Side-chain changes in a minibinder against an HNH domain-containing protein

The target is an HNH domain-containing protein. Its binding site is mostly helical, with a strip of nonpolar side chains bordered by acidic and basic ones.

Target sequence: MKNKFRDTHPKRTCLKKYANYGDYKPYLANDFFKRCGYTDCSDFWFGGTNNFHIDHFVPWKKYPSTSGLKTDYENLVYCCSYVNILKSDDETNYIDPCNVDFNNHFSRSGTGAITPNSPTAQYMYKKLKLFMQRYEIIWMLDELLAKMKRLAAAISDPKNSKLKTVLQVAHSELSVEMTSYLDYLRASQ

The binder is a 66-residue minibinder with two helices.

Starting sequence: SQPPEDDDEAFARFLEAAAESRRVRAASTSRSSPAVSRFLRAPAEVFDRLDDVFGALDRLERSLDD

The predicted pose of the binder on its target:
């Protein structure tokens, strides 16, 4: 079974002008829903917003300072450090996550593995090492956590008292999977 | 085709499947094996079992809104 690459497409909405591109980070985190533009992994698994990177989609160092690329908000991508380091100054064949719907280029396997579905996606998949198991494991951890949170809230709600045993068993089933996937994450690092 | 099962039948099936999964797991001695990176456990089967539970929860939530 295939899944969508992401649920929500990021959009750049900041109208402010900053001299230091680092000042854009809270706006990028908001516009990207605290998720990586290239992997869709939540920044939660990487130590939060402070540990996420700002990628320049067009690498500014290869261009004159008069280009404005370094501080142009429309050139900024919120992303995890792994992808930012691998992309570096490469601009050969990338799609901007705010300008192109990644669901048209990537999907996910039933276990969350990123699958490239176009020539550009295949280039990015290889260059950014999107095949790394960490991204599959993190996707599943997010899915498990969301379901467990919903079940915990439902268990606590008195209107669901007739369902309590079923909800508790469901939560227990997910907790077994959650602990296994945390072990997988530790092993993948 | 068959009419949709009611929620009680779906819950009974879920509980039996969960109990069977627990029995299979308890019969296994491989409790110390860390993740096998090429053969991630298939949580999709667990998600499929839970679809009926979340469906019933959604139906209950809608009926209370009426």
């Amino acid at each position: 079974m295939k899944n969508k690459f992401r649920d929500t497409h990021p959009k750049r909405t900041c109208l402010k002008k900053y001299a230091n591109y680092g000042d854009y980070k809270p706006y990028l985190a908001n516009d990207f829903f605290k998720r990586c533009g290239y992997t869709d992994c939540s920044d939660f698994w990487f130590g939060g917003t402070n540990n996420f990177h700002i990628d320049h989609f067009v690498p500014w160092k290869k261009y004159p300072s008069t280009s404005g690329l370094k501080t142009d908000y429309e050139n900024l991508v919120y992303c995890c450090s792994y992808v930012n380091i691998l992309k570096s100054d490469d601009e050969t064949n990338y799609i901007d996550p705010c300008n192109v719907d990644f669901n048209n280029h990537f999907s996910r396997s039933g276990t969350g593995a990123i699958t490239p579905n176009s020539p550009t996606a295949q280039y990015m998949y290889k260059k950014l090492k999107l095949f790394m198991q960490r991204y599959e494991i993190i996707w599943m951890l997010d899915e498990l956590l969301a379901k467990m949170k919903r079940l915990a809230a439902a268990i606590s709600d008195p209107k669901n008292s007739k369902l309590k045993t079923v909800l508790q068993v469901a939560h227990s089933e997910l907790s077994v999977e959650m602990t296994s996937y945390l072990d997988y994450l530790r092993a993948s690092q | 085709s068959q009419p949709p099962e009611d929620d009680d039948e779906a819950f009974a099936r879920f509980l039996e499947a969960a109990a069977e999964s627990r029995r299979v797991r308890a019969a296994s001695t491989s409790r110390s094996s860390p993740a096998v990176s090429r053969f991630l456990r298939a949580p999709a089967e667990v998600f499929d079992r839970l679809d009926d539970v979340f469906g019933a929860l959604d139906r209950l939530e809608r009926s209370l809104d009426d």

All structures and binding effects described here are predicted by computation, and none is an experimental finding.

At the start, binder helix 1 lays F11, F14 and L15 against the target around V166 and V169. Helix 2 covers a longer stretch, with F47 on target M140 and L144, L50 on A170 and L174, and D58 and E61 in salt bridges with R150. Residues numbered above 100 always belong to the target. Each design mutates the best binder so far, called the incumbent, and is compared with it.

Design 1 is F39→A/L60→Y, both in helix 2. F39 has no steady target contact, and L60 rests on target N160. Carrying both mutations, the binder is predicted to interact more strongly than the starting design, and it becomes the incumbent. Y60 keeps N160, reaches L163 and hydrogen bonds to the backbone of K159, while A39 grazes Y184 and binder F14 leaves V166. Tyrosine's ring and hydroxyl plausibly suit this junction of loop and helix, but the gain cannot be assigned to either mutation.

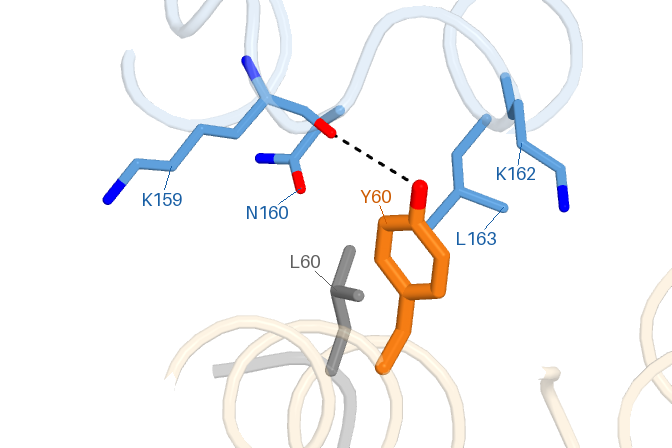
L60→Y with target K159, N160, K162 and L163, showing the old side chain in gray, the new one in orange and target residues in blue. Throughout, dashed lines are the polar contacts of just the one model drawn; some don't hold up in repeat predictions, and the text doesn't count them.

Design 2 is L40→M, at a helix 2 leucine that lies against target Q133, E136, I137 and Y184. Predicted binding stays level, and the incumbent is kept. Methionine meets the same residues, although binder L57 loses contact with L167. Either nonpolar side chain appears able to cover this patch.

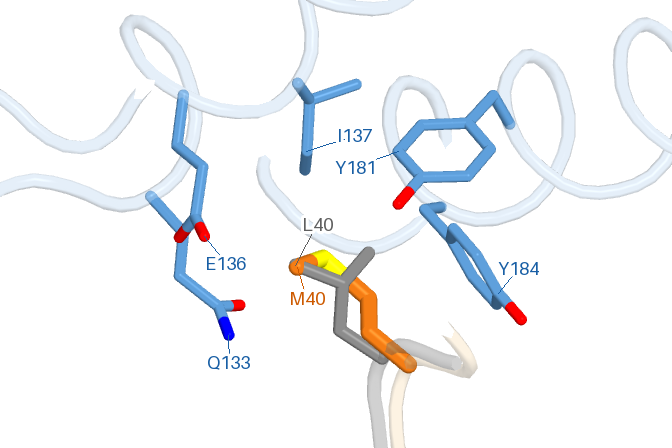
L40→M with target Q133, E136, I137, Y181 and Y184.

Design 3 is A42→I, where the helix 2 alanine only brushes target T111 and Y181. In silico, the mutation should lower affinity sharply. The binder can no longer be placed reliably on the target. A likely reading is that the space fits a methyl group but not a branched side chain, so a light contact need not mean spare room.

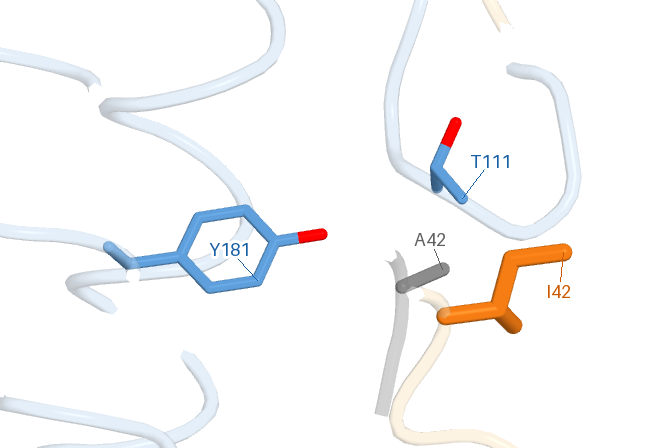
A42→I beside target T111 and Y181.

Design 4 is L15→M/F54→H. L15 in helix 1 touches target V166 and V169, and F54 in helix 2 lies against K147, R150 and L151. In predicted binding, the advantage goes to the incumbent by a wide margin. No dependable bound structure emerges. Histidine is smaller and more polar than phenylalanine and may cover L151 and the hydrocarbon stems of K147 and R150 poorly, although M15 could share the cost.

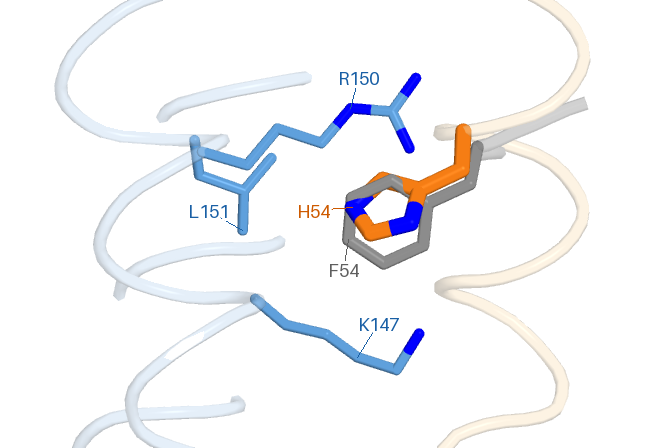
F54→H with target K147, R150 and L151.

Design 5 is A18→S/D65→E. A18 in helix 1 sits against target E173, while D65, near the end of helix 2, has no lasting contact. In this variant, the binder's modelled hold is essentially unchanged, and neither mutation is retained. S18 adds a hydrogen bond to E173, E65 stays free, and binder R25 leaves V176. The new bond may only repay the cost of taking its polar groups out of water.

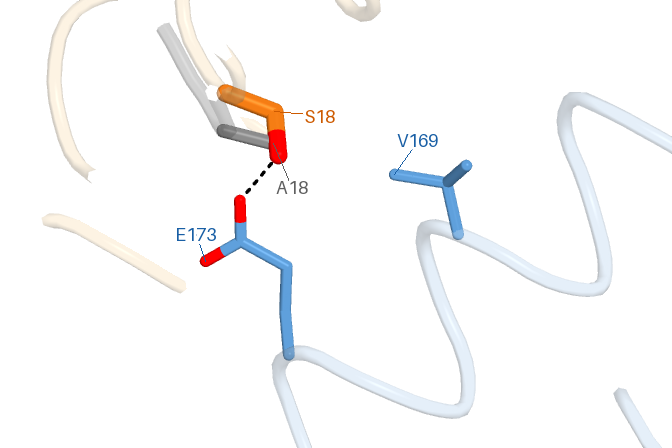
A18→S with target V169 and E173.

Design 6 is R41→M/F54→N, both in helix 2. R41 has a backbone hydrogen bond with target Y184, and F54 covers K147, R150 and L151. With this pair, the binder forms a predicted interaction far weaker than the incumbent's, and its position is uncertain. A backbone bond need not depend on the side chain, which points toward the lost ring at 54, though the two effects are not separated.

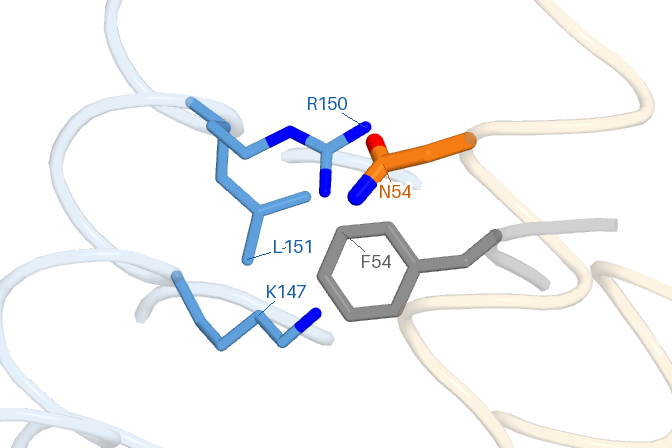
F54→N with target K147, R150 and L151.

Design 7 is F54→D/Y60→N, replacing the ring on target K147, R150 and L151 and the ring beside K159, N160 and L163. Computed binding drops, and the new contacts cannot be established. Aspartate might in principle pair with the nearby basic residues, but any such attraction seems insufficient to offset the removal of both aromatic surfaces.

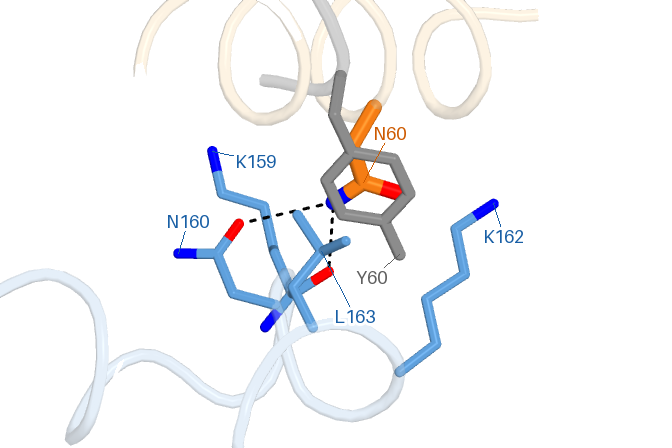
Y60→N with target K159, N160, K162 and L163.

Design 8 is R22→E, a charge reversal at a helix 1 residue that skims target V169. In silico, it should lower affinity. E22 finds no steady partner, and binder R25 and L57 lose V176 and L167, respectively. Each of those losses also occurs in a design that ties, so a likelier cause is the negative charge placed near target E173 and E177.

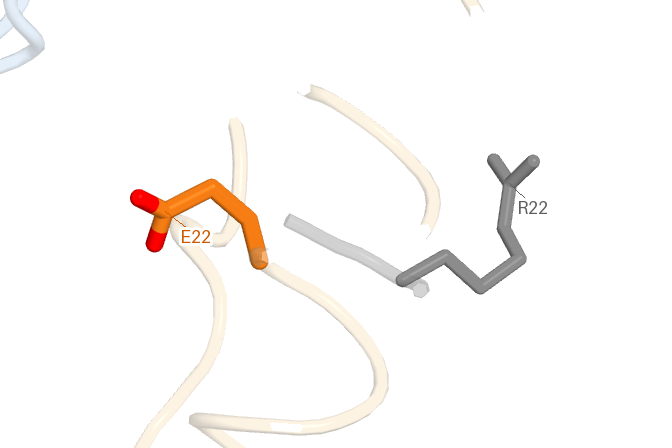
R22→E with the old binder laid onto the new pose and no target residue close enough to draw.

Design 9 is A18→L/R22→L, at helix 1 positions that contact target E173 and, faintly, V169. Set against this variant, the incumbent has a large predicted advantage. The variant has no well-defined binding mode. Leucine at 18 may crowd E173 where alanine and serine fit, and leucine at 22 removes a positive charge near an acidic surface. Either could contribute.

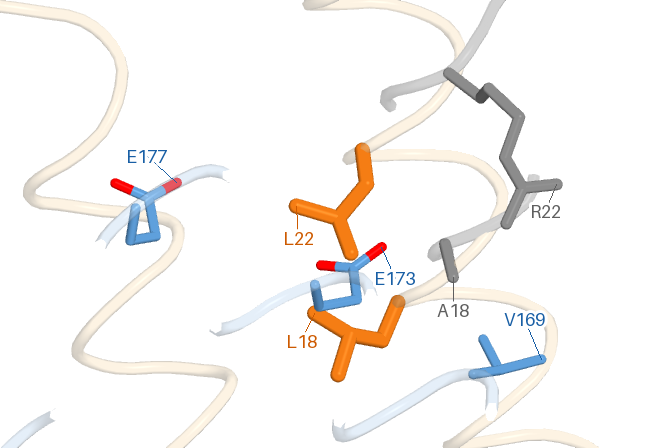
A18→L/R22→L laid onto the earlier design's pose, with target V169, E173 and E177.

Design 10 is D8→L/P43→L. D8 in helix 1 makes no steady contact, and P43 in helix 2 rests on target M140, E177 and Y181. In this variant, the binder's predicted hold is much stronger, and it becomes the incumbent. L43 keeps proline's partners and adds L144, while L8 remains off the target. The binder also shifts: S21 gains a hydrogen bond and R25 a salt bridge to E177, F11 trades L163 for V169, F14 leaves V169, and L15 leaves V166. Leucine probably fills the nonpolar patch better and, unlike proline, supplies a backbone NH to the helix. A contribution from L8 is not excluded.

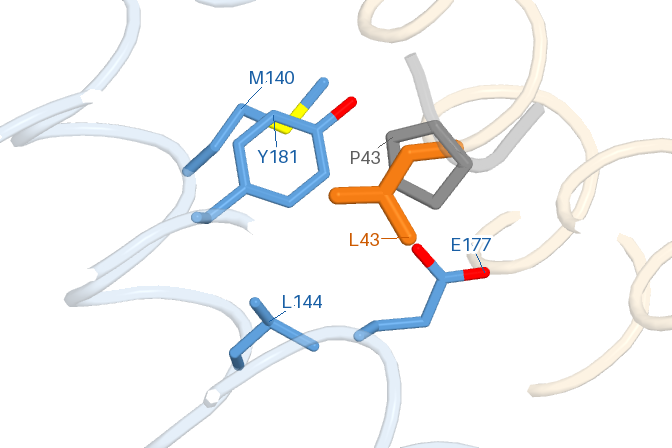
P43→L with target M140, L144, E177 and Y181.

Design 11 is P4→E, in the N-terminal loop, where proline has no consistent target contact. Carrying this mutation, the binder is expected to match the incumbent, which is retained. Glutamate also finds no partner, suggesting that it stays in solvent.

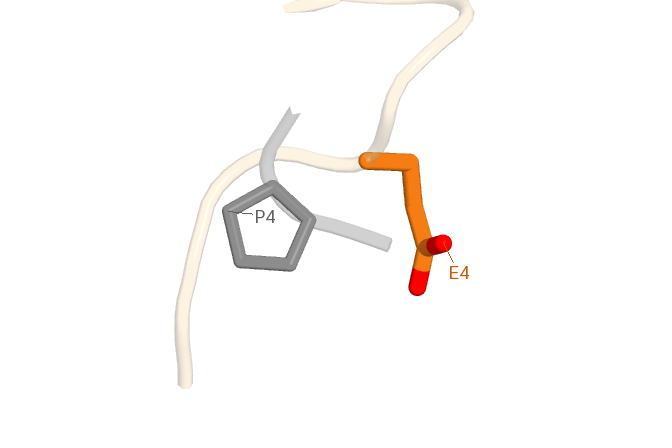
P4→E, with no target residue close enough to draw.

Design 12 is A39→I/F54→A. A39 now touches target Y184 and has a backbone hydrogen bond with Y181, while F54 still covers K147, R150 and L151. Given these mutations, predicted binding drops steeply, and no reliable complex results. Alanine at 54 is nonpolar but probably too small to replace the ring, and isoleucine may also crowd the target tyrosines.

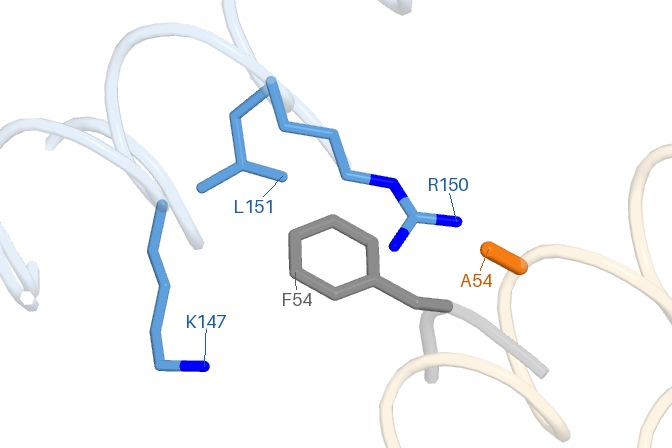
F54→A laid onto the earlier design's pose, with target K147, R150 and L151.

Design 13 is R25→E/Y60→E. R25 in helix 1 forms a salt bridge with target E177 and a hydrogen bond with S180, and Y60 now leans on L163. In silico, the pair should greatly lower affinity. The bound arrangement is unresolved, but E25 would presumably repel E177, and E60 would offer a charge to a leucine. Their separate costs are unknown.

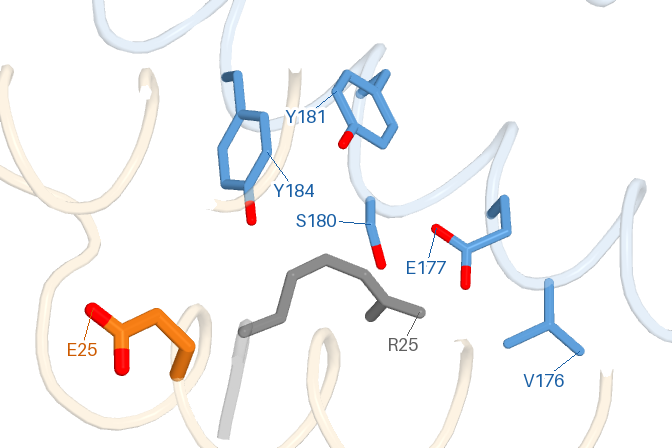
R25→E with target V176, E177, S180, Y181 and Y184.

Design 14 is Q2→R, at an N-terminal loop residue without a steady partner. Its predicted binding ties with that of the incumbent, which stays. Arginine likewise makes no lasting contact, so its charge probably lies too far from the target to matter.

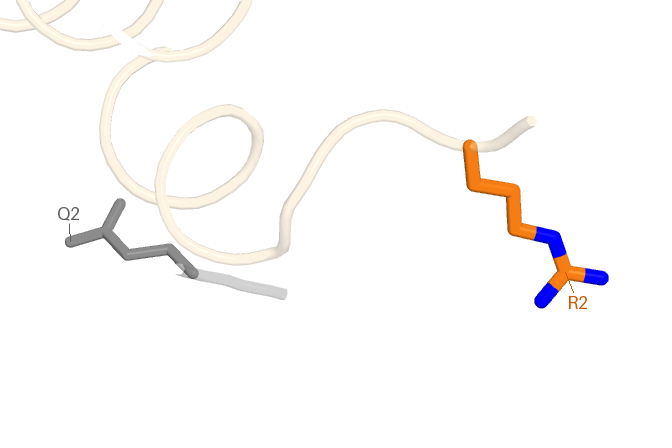
Q2→R with the old binder laid onto the new pose and no target residue near enough to show.

Design 15 is A39→Y/L57→N, both in helix 2. A39 adjoins target Y181 and Y184, and L57 lightly contacts A154, N160, L163 and L167. In this variant, the computed hold is far weaker, with no trustworthy placement of the binder. Tyrosine may be too large at 39, although the starting pose accommodates phenylalanine there. Alternatively, asparagine may be too polar for the largely nonpolar surroundings of 57.

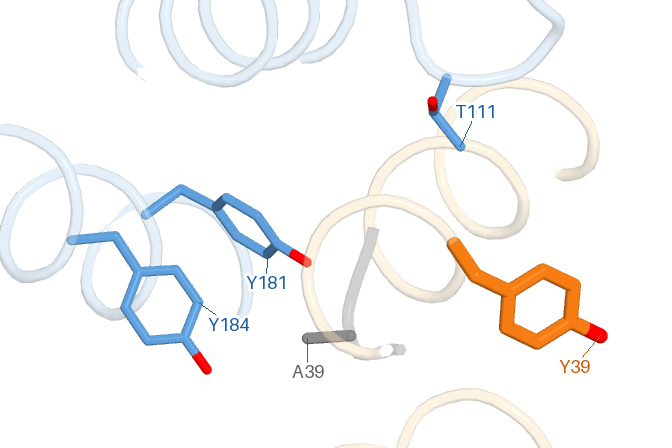
A39→Y laid onto the earlier design's pose, with target T111, Y181 and Y184.

Design 16 is F54→Q, changing only the residue that lies on target K147, R150 and L151. Carrying it, the binder forms a much weaker predicted interaction than the incumbent and has no clear docking position. Here the loss belongs to position 54 alone. A flexible polar amide apparently cannot replace a broad nonpolar ring, consistent with the earlier paired mutations.

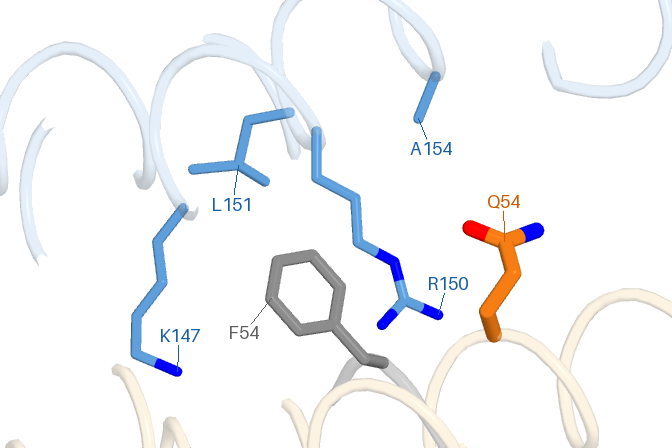
F54→Q laid onto the earlier design's pose, with target K147, R150, L151 and A154.

Design 17 is D7→V, early in helix 1, where aspartate has no steady target contact. Predicted binding rises, and the variant becomes the incumbent. V7 settles against target L163. Exchanging a charge for a small nonpolar group probably extends the hydrophobic face of helix 1 to this leucine.

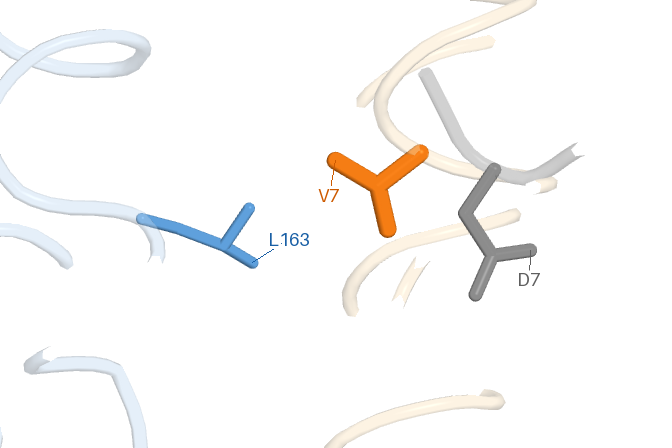
D7→V beside target L163.

Design 18 is R31→Y/F54→D. R31, in the loop between the helices, forms a salt bridge with target D183 and touches Y184, while F54 lies on K147, R150 and L151. The predicted advantage goes heavily to the incumbent. In a shifted pose, Y31 contacts Q133, E136, I137 and Y184, with a hydrogen bond to E136 and a backbone hydrogen bond with Y181. Binder R25 and S32 gain hydrogen bonds, S33 and V36 lose contacts around Q133, and D54 meets K159 instead of the ring's former partners. The added contacts apparently do not compensate for those given up at 54 and elsewhere.

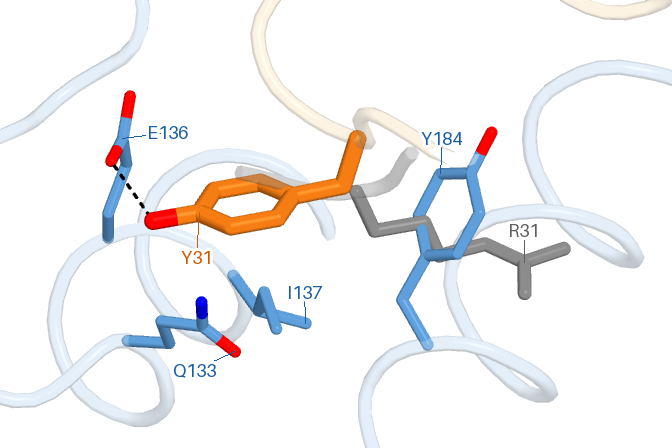
R31→Y with the old binder laid onto the new pose, showing target Q133, E136, I137 and Y184.

The best binder overall is design 17, which carries D7→V/D8→L/F39→A/P43→L/L60→Y and is predicted to bind far more strongly than the start. Its interface is modelled with confidence.

Final sequence: SQPPEDVLEAFARFLEAAAESRRVRAASTSRSSPAVSRALRALAEVFDRLDDVFGALDRYERSLDD

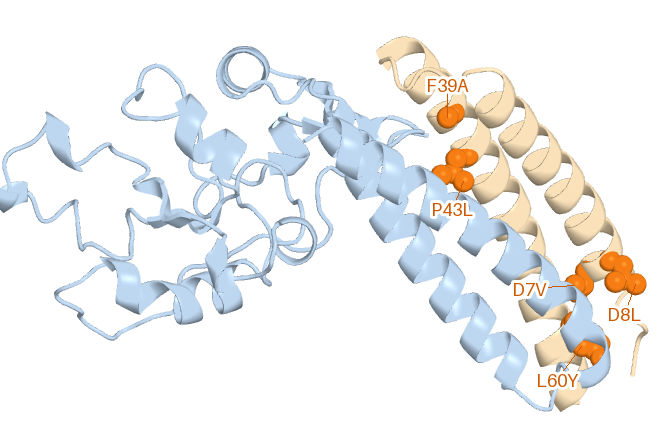
The final complex, with the target in pale blue, the binder in pale orange and side chains that differ from the start as orange spheres.

The predictions favor a continuous nonpolar face along the target's helices. On binder helix 2, L40, L43 and F47 surround target M140, while L50 and F54 cover K147 and L151. Phenylalanine at 54 is the best-supported preference, since every design that replaces it ranks lower. Position 40 accepts leucine or methionine, and A39, L43 and Y60 are favored within the pairs that introduce them. On helix 1, valine at 7 improves predicted binding by itself, next to the patch that F11 and F14 cover. The roles of F11, F14, F47 and L50 rest on modelled contacts alone.

Around that face, the predictions favor complementary charge: binder R22, R25 and R31 pair with target E173, E177 and D183, and binder D51, D58 and D65 with K147, R150 and K159. They disfavor small or polar residues at 54, branched bulk at 42 and glutamate at 22. Paired mutations suggest, less firmly, avoiding leucine at 18, glutamate at 25, bulk at 39, proline at 43, asparagine at 57 and nonaromatic polar residues at 60. Charges added at 2 or 4 bring no predicted benefit, and extra hydrogen bonds do not by themselves signal a better design.